# Refining a minibinder against a mycobacterial DUF4352 protein

The target is a DUF4352 domain-containing protein from Mycobacterium sp., and the sequence shown may be only one domain of it.

Target sequence: MPIAIRDRFQTESMRGRHGYWICRQPTRHHADRLRHSSHQSSSALGAPASQPPLAGLNQEVRDGRFAFVVTSVDTAKTAHDPSNPSIQQTAQGTYVNVHLTVKKIGNRPQTSFADNKRLWVGDRYFIPDRMAAVWAGASNVRINPGSSITAVVSFDVPDGATGADTVELYDSALSSGVKVIARP

The binder is a 67-residue minibinder.

Starting sequence: MKTFKFKFKGFSFEIDDDDDFDAEEIINMLKNLEVLLNYFYKNGSDPKKFKILLKLYYKLIKKLKKQ

Predicted complex (target, then binder):
């Protein structure tokens, strides 16, 4: 029943749409050109002056009307709500779990979607595991102005390739996004 | 104002009827609901919650078609 409904919906959606999300360029162009406020520990002493470093853990970054702080990155075979471990999702490989805060800037509520985050491991690009995001309560969260939430977004990464490099965070699918170095 | 709030164990989902979602946001919510519906369908749990989620799914489909 849900499967049959999903098939009908997917068919209608693809036929009746302008292709707006299909024609959207991948974020790699924006990710490659994004600039952030960053700390350069040696820029005055001989570091190349042409590119500032990206923001890292525990540094606030902004894209559109969201402010983000990536607080930690860990790995686990399962993803669950920390307060209710009886419900969990098991990775095919290993979950890279990105812990972040999301703060709504401005004067109106806005929904944060897990789907608007990306992970890079080397030259490989990962999207969030949707079931893990649903279990963690991060799949879609309405945030009132001036308020923030804590979220965990999990990426199913092949075993042995869990060294997260950067996280891309977006206000929306059409926004420019912002990159954060995910290494400690 | 009508808030759809669904919680099952560690599973939490909240939508406000007054939210003015664009087409992309509705699609993301529909994808999340499909995951939930498939979970309840495969696991055979709580048909009442399944029906509530299905009603919301069709409501969002109708909203998307008006876009």
């Amino acid at each position: 029943m849900p499967i049959a409904i999903r098939d009908r919906f997917q068919t209608e959606s693809m036929r009746g749409r302008h292709g707006y999300w299909i024609c959207r360029q991948p974020t790699r162009h924006h990710a490659d050109r994004l600039r952030h406020s960053s700390h350069q520990s040696s820029s005055a002493l001989g570091a190349p002056a042409s590119q500032p470093p990206l923001a890292g853990l525990n540094q606030e970054v902004r894209d559109g009307r969201f402010a983000f702080v990536v607080t930690s990155v860990d790995t686990a075979k399962t993803a669950h709500d920390p307060s209710n471990p009886s419900i969990q999702q098991t990775a095919q490989g290993t979950y890279v779990n990105v812990h972040l805060t999301v703060k709504k800037i401005g004067n109106r509520p806005q929904t944060s979607f897990a789907d608007n985050k990306r992970l890079w491991v080397g030259d490989r690009y990962f999207i969030p595991d949707r079931m893990a995001a649903v279990w963690a309560g991060a799949s879609n969260v309405r945030i009132n102005p001036g308020s923030s939430i804590t979220a965990v977004v999990s990426f199913d990464v092949p075993d042995g390739a869990t060294g997260a490099d950067t996280v891309e965070l977006y206000d929306s699918a059409l926004s420019s996004g912002v990159k954060v170095i995910a290494r400690p | 104002m009508k808030t759809f709030k669904f919680k099952f164990k560690g599973f939490s989902f909240e939508i406000d009827d007054d939210d003015d979602f664009d087409a992309e946001e509705i699609i993301n919510m529909l994808k999340n609901l499909e995951v939930l519906l498939n979970y309840f369908y495969k696991n055979g749990s709580d048909p009442k919650k399944f029906k509530i989620l299905l009603k919301l799914y069709y409501k969002l489909i109708k909203k998307l078609k008006k876009q």

The target's site spans a helical stretch around Arg130 to Ala136, strand residues including Phe113, Asn140 and Arg142, and loops such as the one from His80 to Ile87. All structures and binding effects here are computed, not measured, and may be mistaken.

Each trial makes replacements in the parent, meaning the best design so far. The first parent is the starting design, which the modelling cannot place reliably on the target.

## Trial 1: Y39F+I61F

Relative to the parent, Y39F+I61F is predicted to bind about the same. The pair removes a hydroxyl from the binder's first helix and adds an aromatic ring to its second. Neither design settles into a dependable pose, so there are no contacts to compare, and the parent stays.

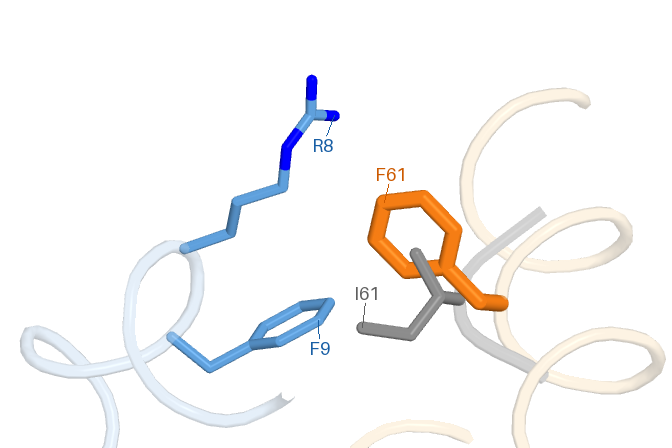
I61F near target Arg8 and Phe9, with the old side chain gray, the new one orange and target residues blue. Only one of the repeated predictions is pictured each time, with dashes for its possible hydrogen bonds; the text counts only contacts that most of the models share.

## Trial 2: Y41R

With Y41R in place, predicted binding is about the same as for the parent. This first-helix replacement trades an aromatic ring for a flexible, positively charged side chain, but Arg41 finds no consistent partner on the target. It is not kept.

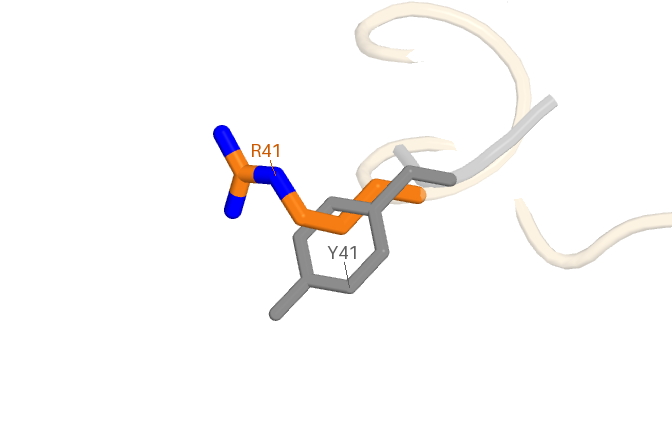
Y41R, with the old binder overlaid on the new pose and no target residue near enough to draw.

## Trial 3: Y41W

With Y41W, the modelled binder appears to match the parent. Tryptophan offers a broader ring than tyrosine, yet the binder's position remains uncertain. Tyr41 stays, since neither added charge nor added bulk has helped here.

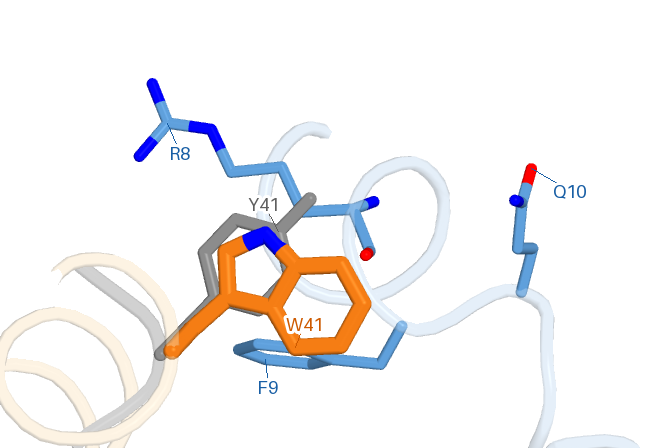
Y41W near target Arg8, Phe9 and Gln10, with the old binder overlaid on the new pose.

## Trial 4: A23P

The A23P variant has a predicted affinity similar to the parent's. Proline restricts the backbone near the start of the first helix, where it is often tolerated, but makes no lasting contact with the target. The starting design remains the parent.

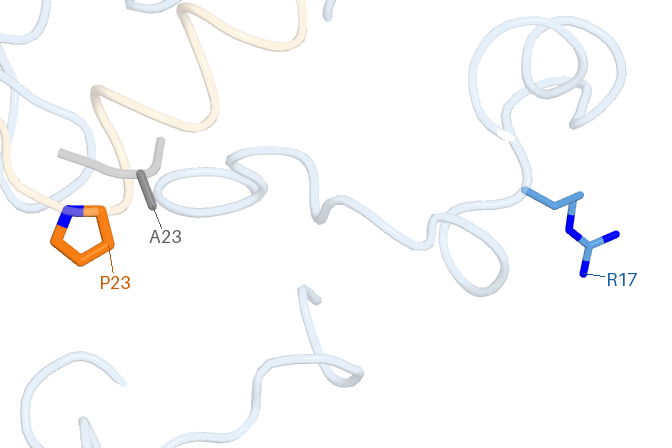
A23P near target Arg17.

## Trial 5: K9E

Following K9E, the target is expected to be bound far better than by the parent. The replacement reverses a charge in the loop between the binder's strands, and the binder now takes a defined position. Glu9 hydrogen-bonds to target Asn84 and lies against both Asn84 and Ile87.

A carboxylate is a good acceptor for an asparagine's amide hydrogens, which may help anchor the loop. Simple charge matching does not explain the gain, because Glu9 also sits near the target's negatively charged Asp81. K9E is carried forward.

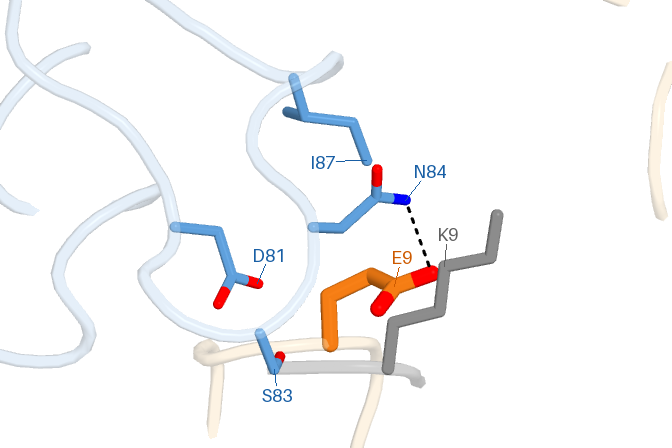
K9E among target Asp81, Ser83, Asn84 and Ile87, with the old binder overlaid on the new pose.

## Trial 6: N32Q

N32Q is predicted to be strongly detrimental. In the parent, Asn32 on the first helix hydrogen-bonds to target Arg130 and Asn140 while resting against Val134 and Ser139. Glutamine has the same amide on a chain one methylene longer, yet the variant has no reliable pose. The likely lesson is that these bonds depend on reach as well as chemistry. Asn32 stays.

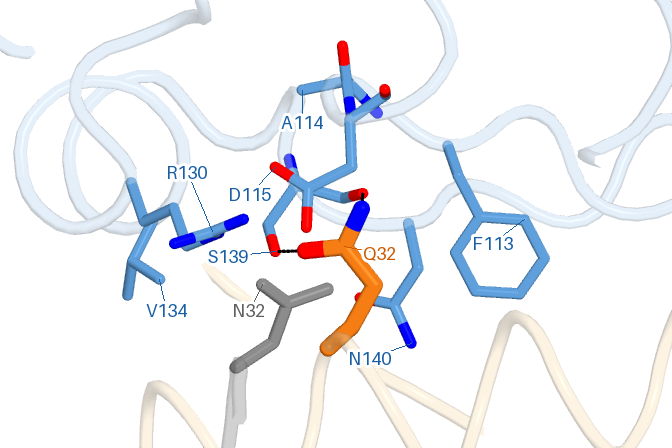
N32Q with nearby target residues including Arg130, Val134, Ser139 and Asn140.

## Trial 7: D16Y+V35F

Relative to the parent, D16Y+V35F is predicted to bind far worse. Binder Asp16, on the second strand, only grazes target Arg142, whereas Val35 on the first helix nestles against Arg130, Met131, Val134 and Trp135. With both replaced, the defined pose disappears.

A phenyl ring may be too large for the space valine fills, but the loss of the acid near Arg142 could also contribute. The trial cannot separate the two, and both are dropped.

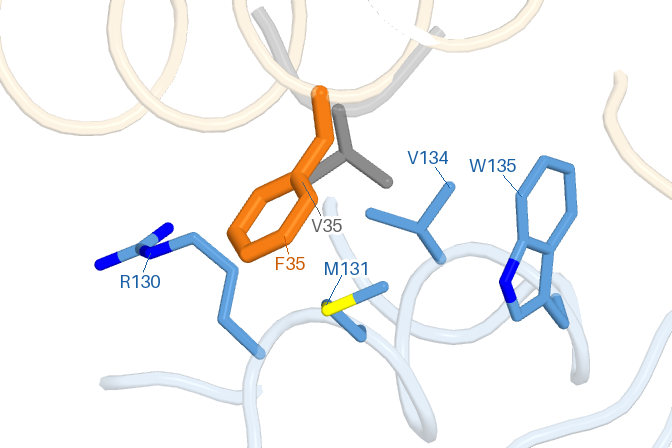
V35F beside target Arg130, Met131, Val134 and Trp135, with the variant overlaid on the parent's pose.

## Trial 8: I27D+Y41I

With I27D+Y41I in place, predicted binding is stronger than for the parent. Both positions lie on the first helix. Binder Ile27 rests against target Trp21, while its successor Asp27 forms a salt bridge with Arg15. Tyr41 has no persistent contact, and Ile41 only brushes target Ile3 and Ile5. The binder also shifts, and its Leu36 loses contact with target Val134.

The new charge pair is a plausible source of the gain, but neither replacement is tested alone. Both enter the parent.

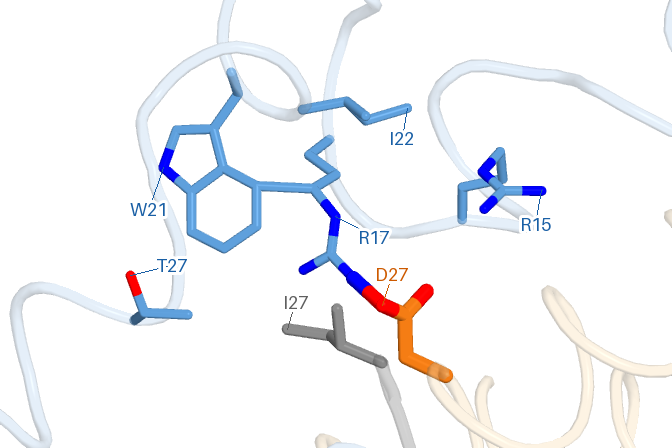
I27D with nearby target residues including Arg15, Arg17 and Trp21.

## Trial 9: M29I

With M29I, the modelled binder appears to underperform the parent by a wide margin. Met29 on the first helix lies against target Phe113, and so does Ile29, although the pose moves. That retained contact does not explain the loss. One possibility is that flexible methionine adapts to the ring, while isoleucine, branched close to the backbone, forces the helix to sit differently. Met29 stays.

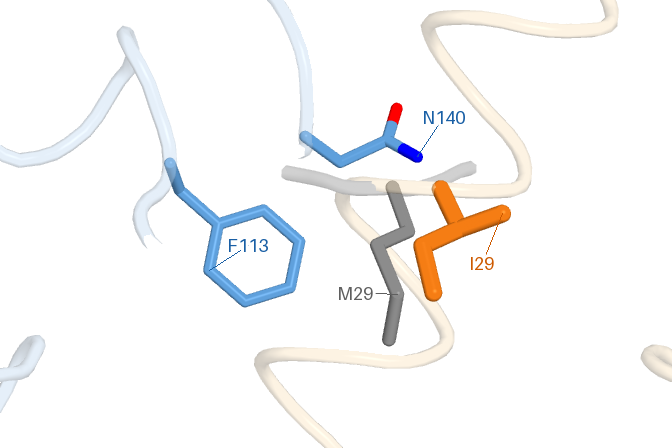
M29I beside target Phe113 and Asn140.

## Trial 10: S12Q+K31Y

The S12Q+K31Y variant has a far lower predicted affinity than the parent. Binder Ser12, on the second strand, makes a backbone hydrogen bond to target Asn140. Lys31, on the first helix, lies along target Arg130 despite their shared positive charge.

Tyrosine removes that like-charge pairing, yet the variant cannot be placed with confidence. Its rigid ring may fit poorly where lysine can bend, though either replacement could be responsible. Neither is kept.

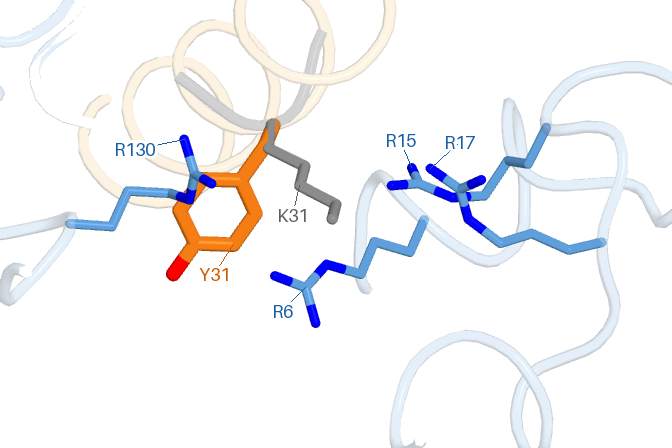
K31Y with target Arg6, Arg15, Arg17 and Arg130, the variant overlaid on the parent's pose.

## Trial 11: N32Y

Following N32Y, the target is expected to be bound far worse than by the parent. Tyrosine replaces the small amide that bonds to target Arg130 and Asn140, and a stable pose is again lost. Together with N32Q, this suggests that the space beside target Val134 and Ser139 suits a short polar side chain and has little room for more. Asn32 is retained.

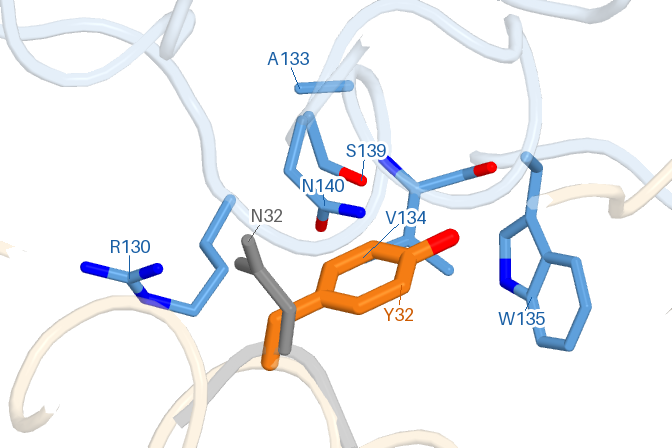
N32Y among target residues including Arg130, Val134, Ser139 and Asn140, with the variant overlaid on the parent's pose.

## Trial 12: G10K

G10K is predicted to be beneficial. Binder Gly10, next to Glu9 in the loop, only skims target Asp81, Asn84 and the stretch from Val134 to Gly137. Lys10 makes firmer contact with Ala136. As the pose adjusts, binder Tyr39 gains a hydrogen bond and close contact with target Ser86, while binder Phe8 leaves Ile87.

Lysine's hydrocarbon stem can cover a small nonpolar residue in a way glycine cannot. The gain may come from this packing, from the repositioning, or from both. G10K joins the parent.

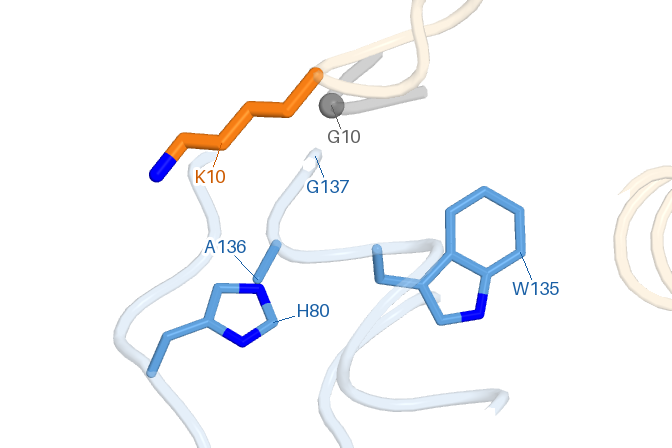
G10K near target His80, Trp135, Ala136 and Gly137, with the old binder overlaid on the new pose.

## Trial 13: E25P

Relative to the parent, E25P is predicted to bind far worse. Glu25, early in the first helix, rests on target Phe113. Pro25 does too, but the binder moves. Its Lys10 gains a salt bridge to target Asp81, Ser12 a backbone hydrogen bond to Asn140, and Glu24 a contact with Ala173.

Meanwhile, binder Phe8 leaves target Trp135, and Glu9 loses both its hydrogen bond to Asn84 and its contact with Ile87. These losses seem to outweigh the additions, perhaps after proline alters how the helix sits. Glu25 stays.

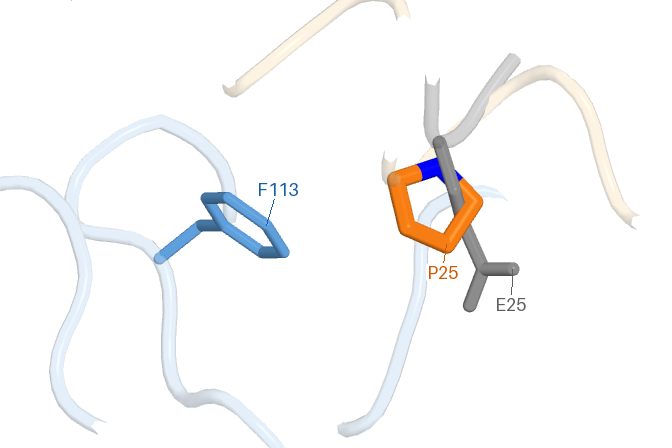
E25P beside target Phe113, with the old binder overlaid on the new pose.

## Trial 14: S12Q+E24D

With S12Q+E24D in place, predicted binding is about the same as for the parent. Binder Ser12 now only grazes target Asn140, while Gln12 makes a backbone hydrogen bond to it, a bond that needs no particular side chain. On the first helix, Glu24 and the shorter Asp24 both sit at the fringe of target Ala173.

The tolerance of Gln12 here points toward K31Y as the trouble in trial 10, although the parent and partner replacement differ. The pair is not adopted.

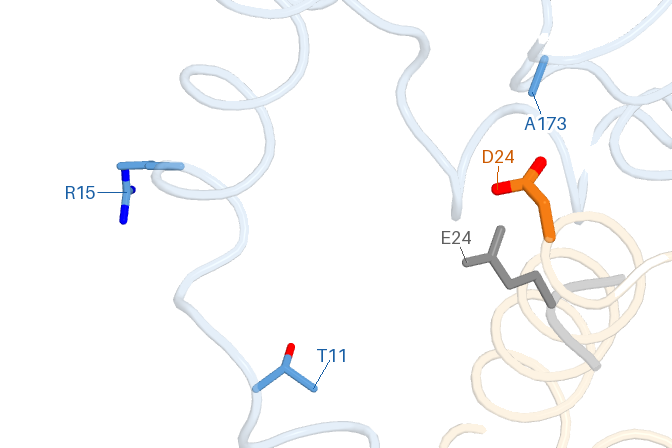
E24D near target Thr11, Arg15 and Ala173.

## Trial 15: F11W

With F11W, the modelled binder appears to underperform the parent. Phe11, on the second strand, lies against target Val134. Trp11 keeps that contact, presses on Asn140 and hydrogen-bonds to Ser139 and Asn140. Binder Asn28 also gains a hydrogen bond to target Asp115.

The added contacts do not account for the decline. The larger ring may crowd the residues that also meet binder Asn32. Phe11 is retained.

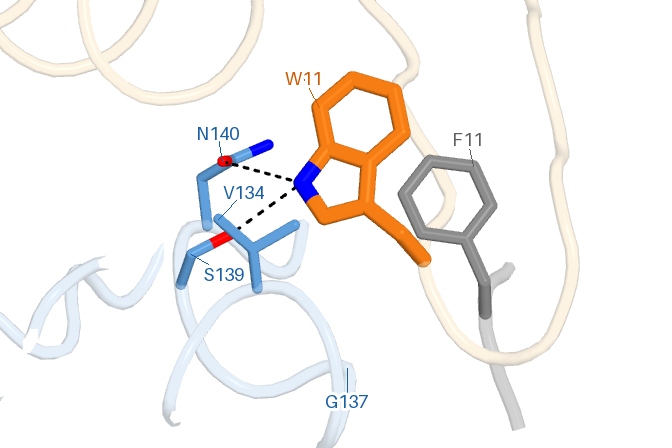
F11W among target Val134, Gly137, Ser139 and Asn140.

## Trial 16: E25Y+D27Y

The E25Y+D27Y variant has a far lower predicted affinity than the parent. On the first helix, Tyr25 keeps the contact that Glu25 makes with target Phe113 and adds Thr111. Asp27 has no steady partner in this parent, whereas Tyr27 lies against target Glu12 and Ser13 and hydrogen-bonds to the Glu12 backbone.

The pose shifts, bringing binder Phe8 onto target Ile87 and Lys10 into a salt bridge with Asp81. On the second strand, however, binder Phe13 leaves target Asn140, and Glu14 loses its packing and salt bridge with Arg142. The new rings may gain local contacts at that strand's expense, though their separate effects are unknown. Both are dropped.

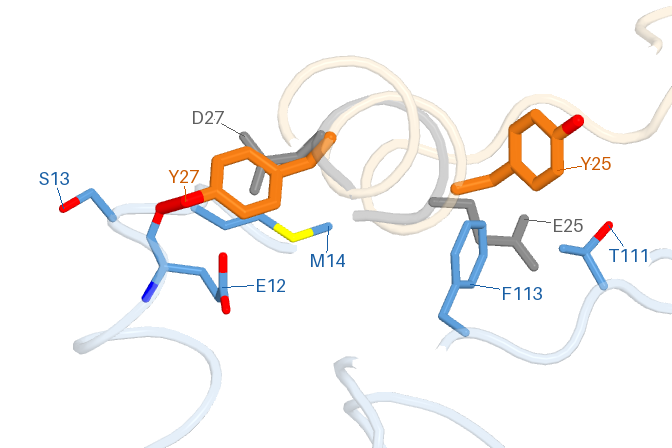
E25Y+D27Y near target Glu12, Ser13, Met14, Thr111 and Phe113, with the old binder overlaid on the new pose.

## The resulting design

The best design is the one from trial 12, carrying K9E+G10K+I27D+Y41I. It is predicted to bind far better than the starting design, with a confidently modelled interface.

Final sequence: MKTFKFKFEKFSFEIDDDDDFDAEEIDNMLKNLEVLLNYFIKNGSDPKKFKILLKLYYKLIKKLKKQ

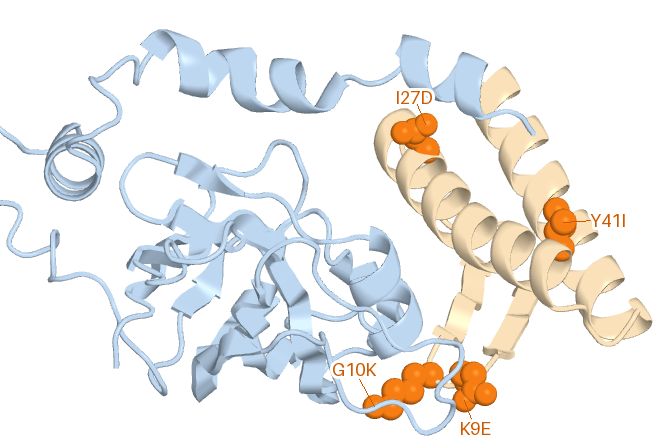
The final complex, with the target pale blue, the binder pale orange and the side chains that differ from the start as orange spheres.

## What this target wants from a binder

The predictions favor a nonpolar core around target Val134 and Trp135, supplied by binder Phe8, Phe11, Val35, Leu36 and Tyr39. Beside it, they favor a short amide at binder position 32, where asparagine bonds to target Arg130 and Asn140. Binder Asn28 also bonds to Arg130, and Lys31 lies along it. Against target Phe113, the favored arrangement is binder Glu25, Asn28 and a flexible Met29.

In the binder's loop, the predictions favor glutamate at position 9 to accept a hydrogen bond from target Asn84, and lysine at position 10 to cover Ala136. Tyr39 bonds to target Ser86. At the other edge, binder Phe13 rests on target Asn140, and the acids Glu14 and Asp19 pair with Arg142. Asp27 and Ile41 are favored as a pair, though neither holds a steady contact in the final model.

The predictions disfavor larger side chains at binder positions 11 and 32, isoleucine at 29 and proline at 25. New aromatic rings at 25, 27, 31 and 35 also warrant caution, although each is tested only alongside another replacement. Extra hydrogen bonds or salt bridges do not guarantee better predicted binding, especially when the binder gives up established contacts to make them.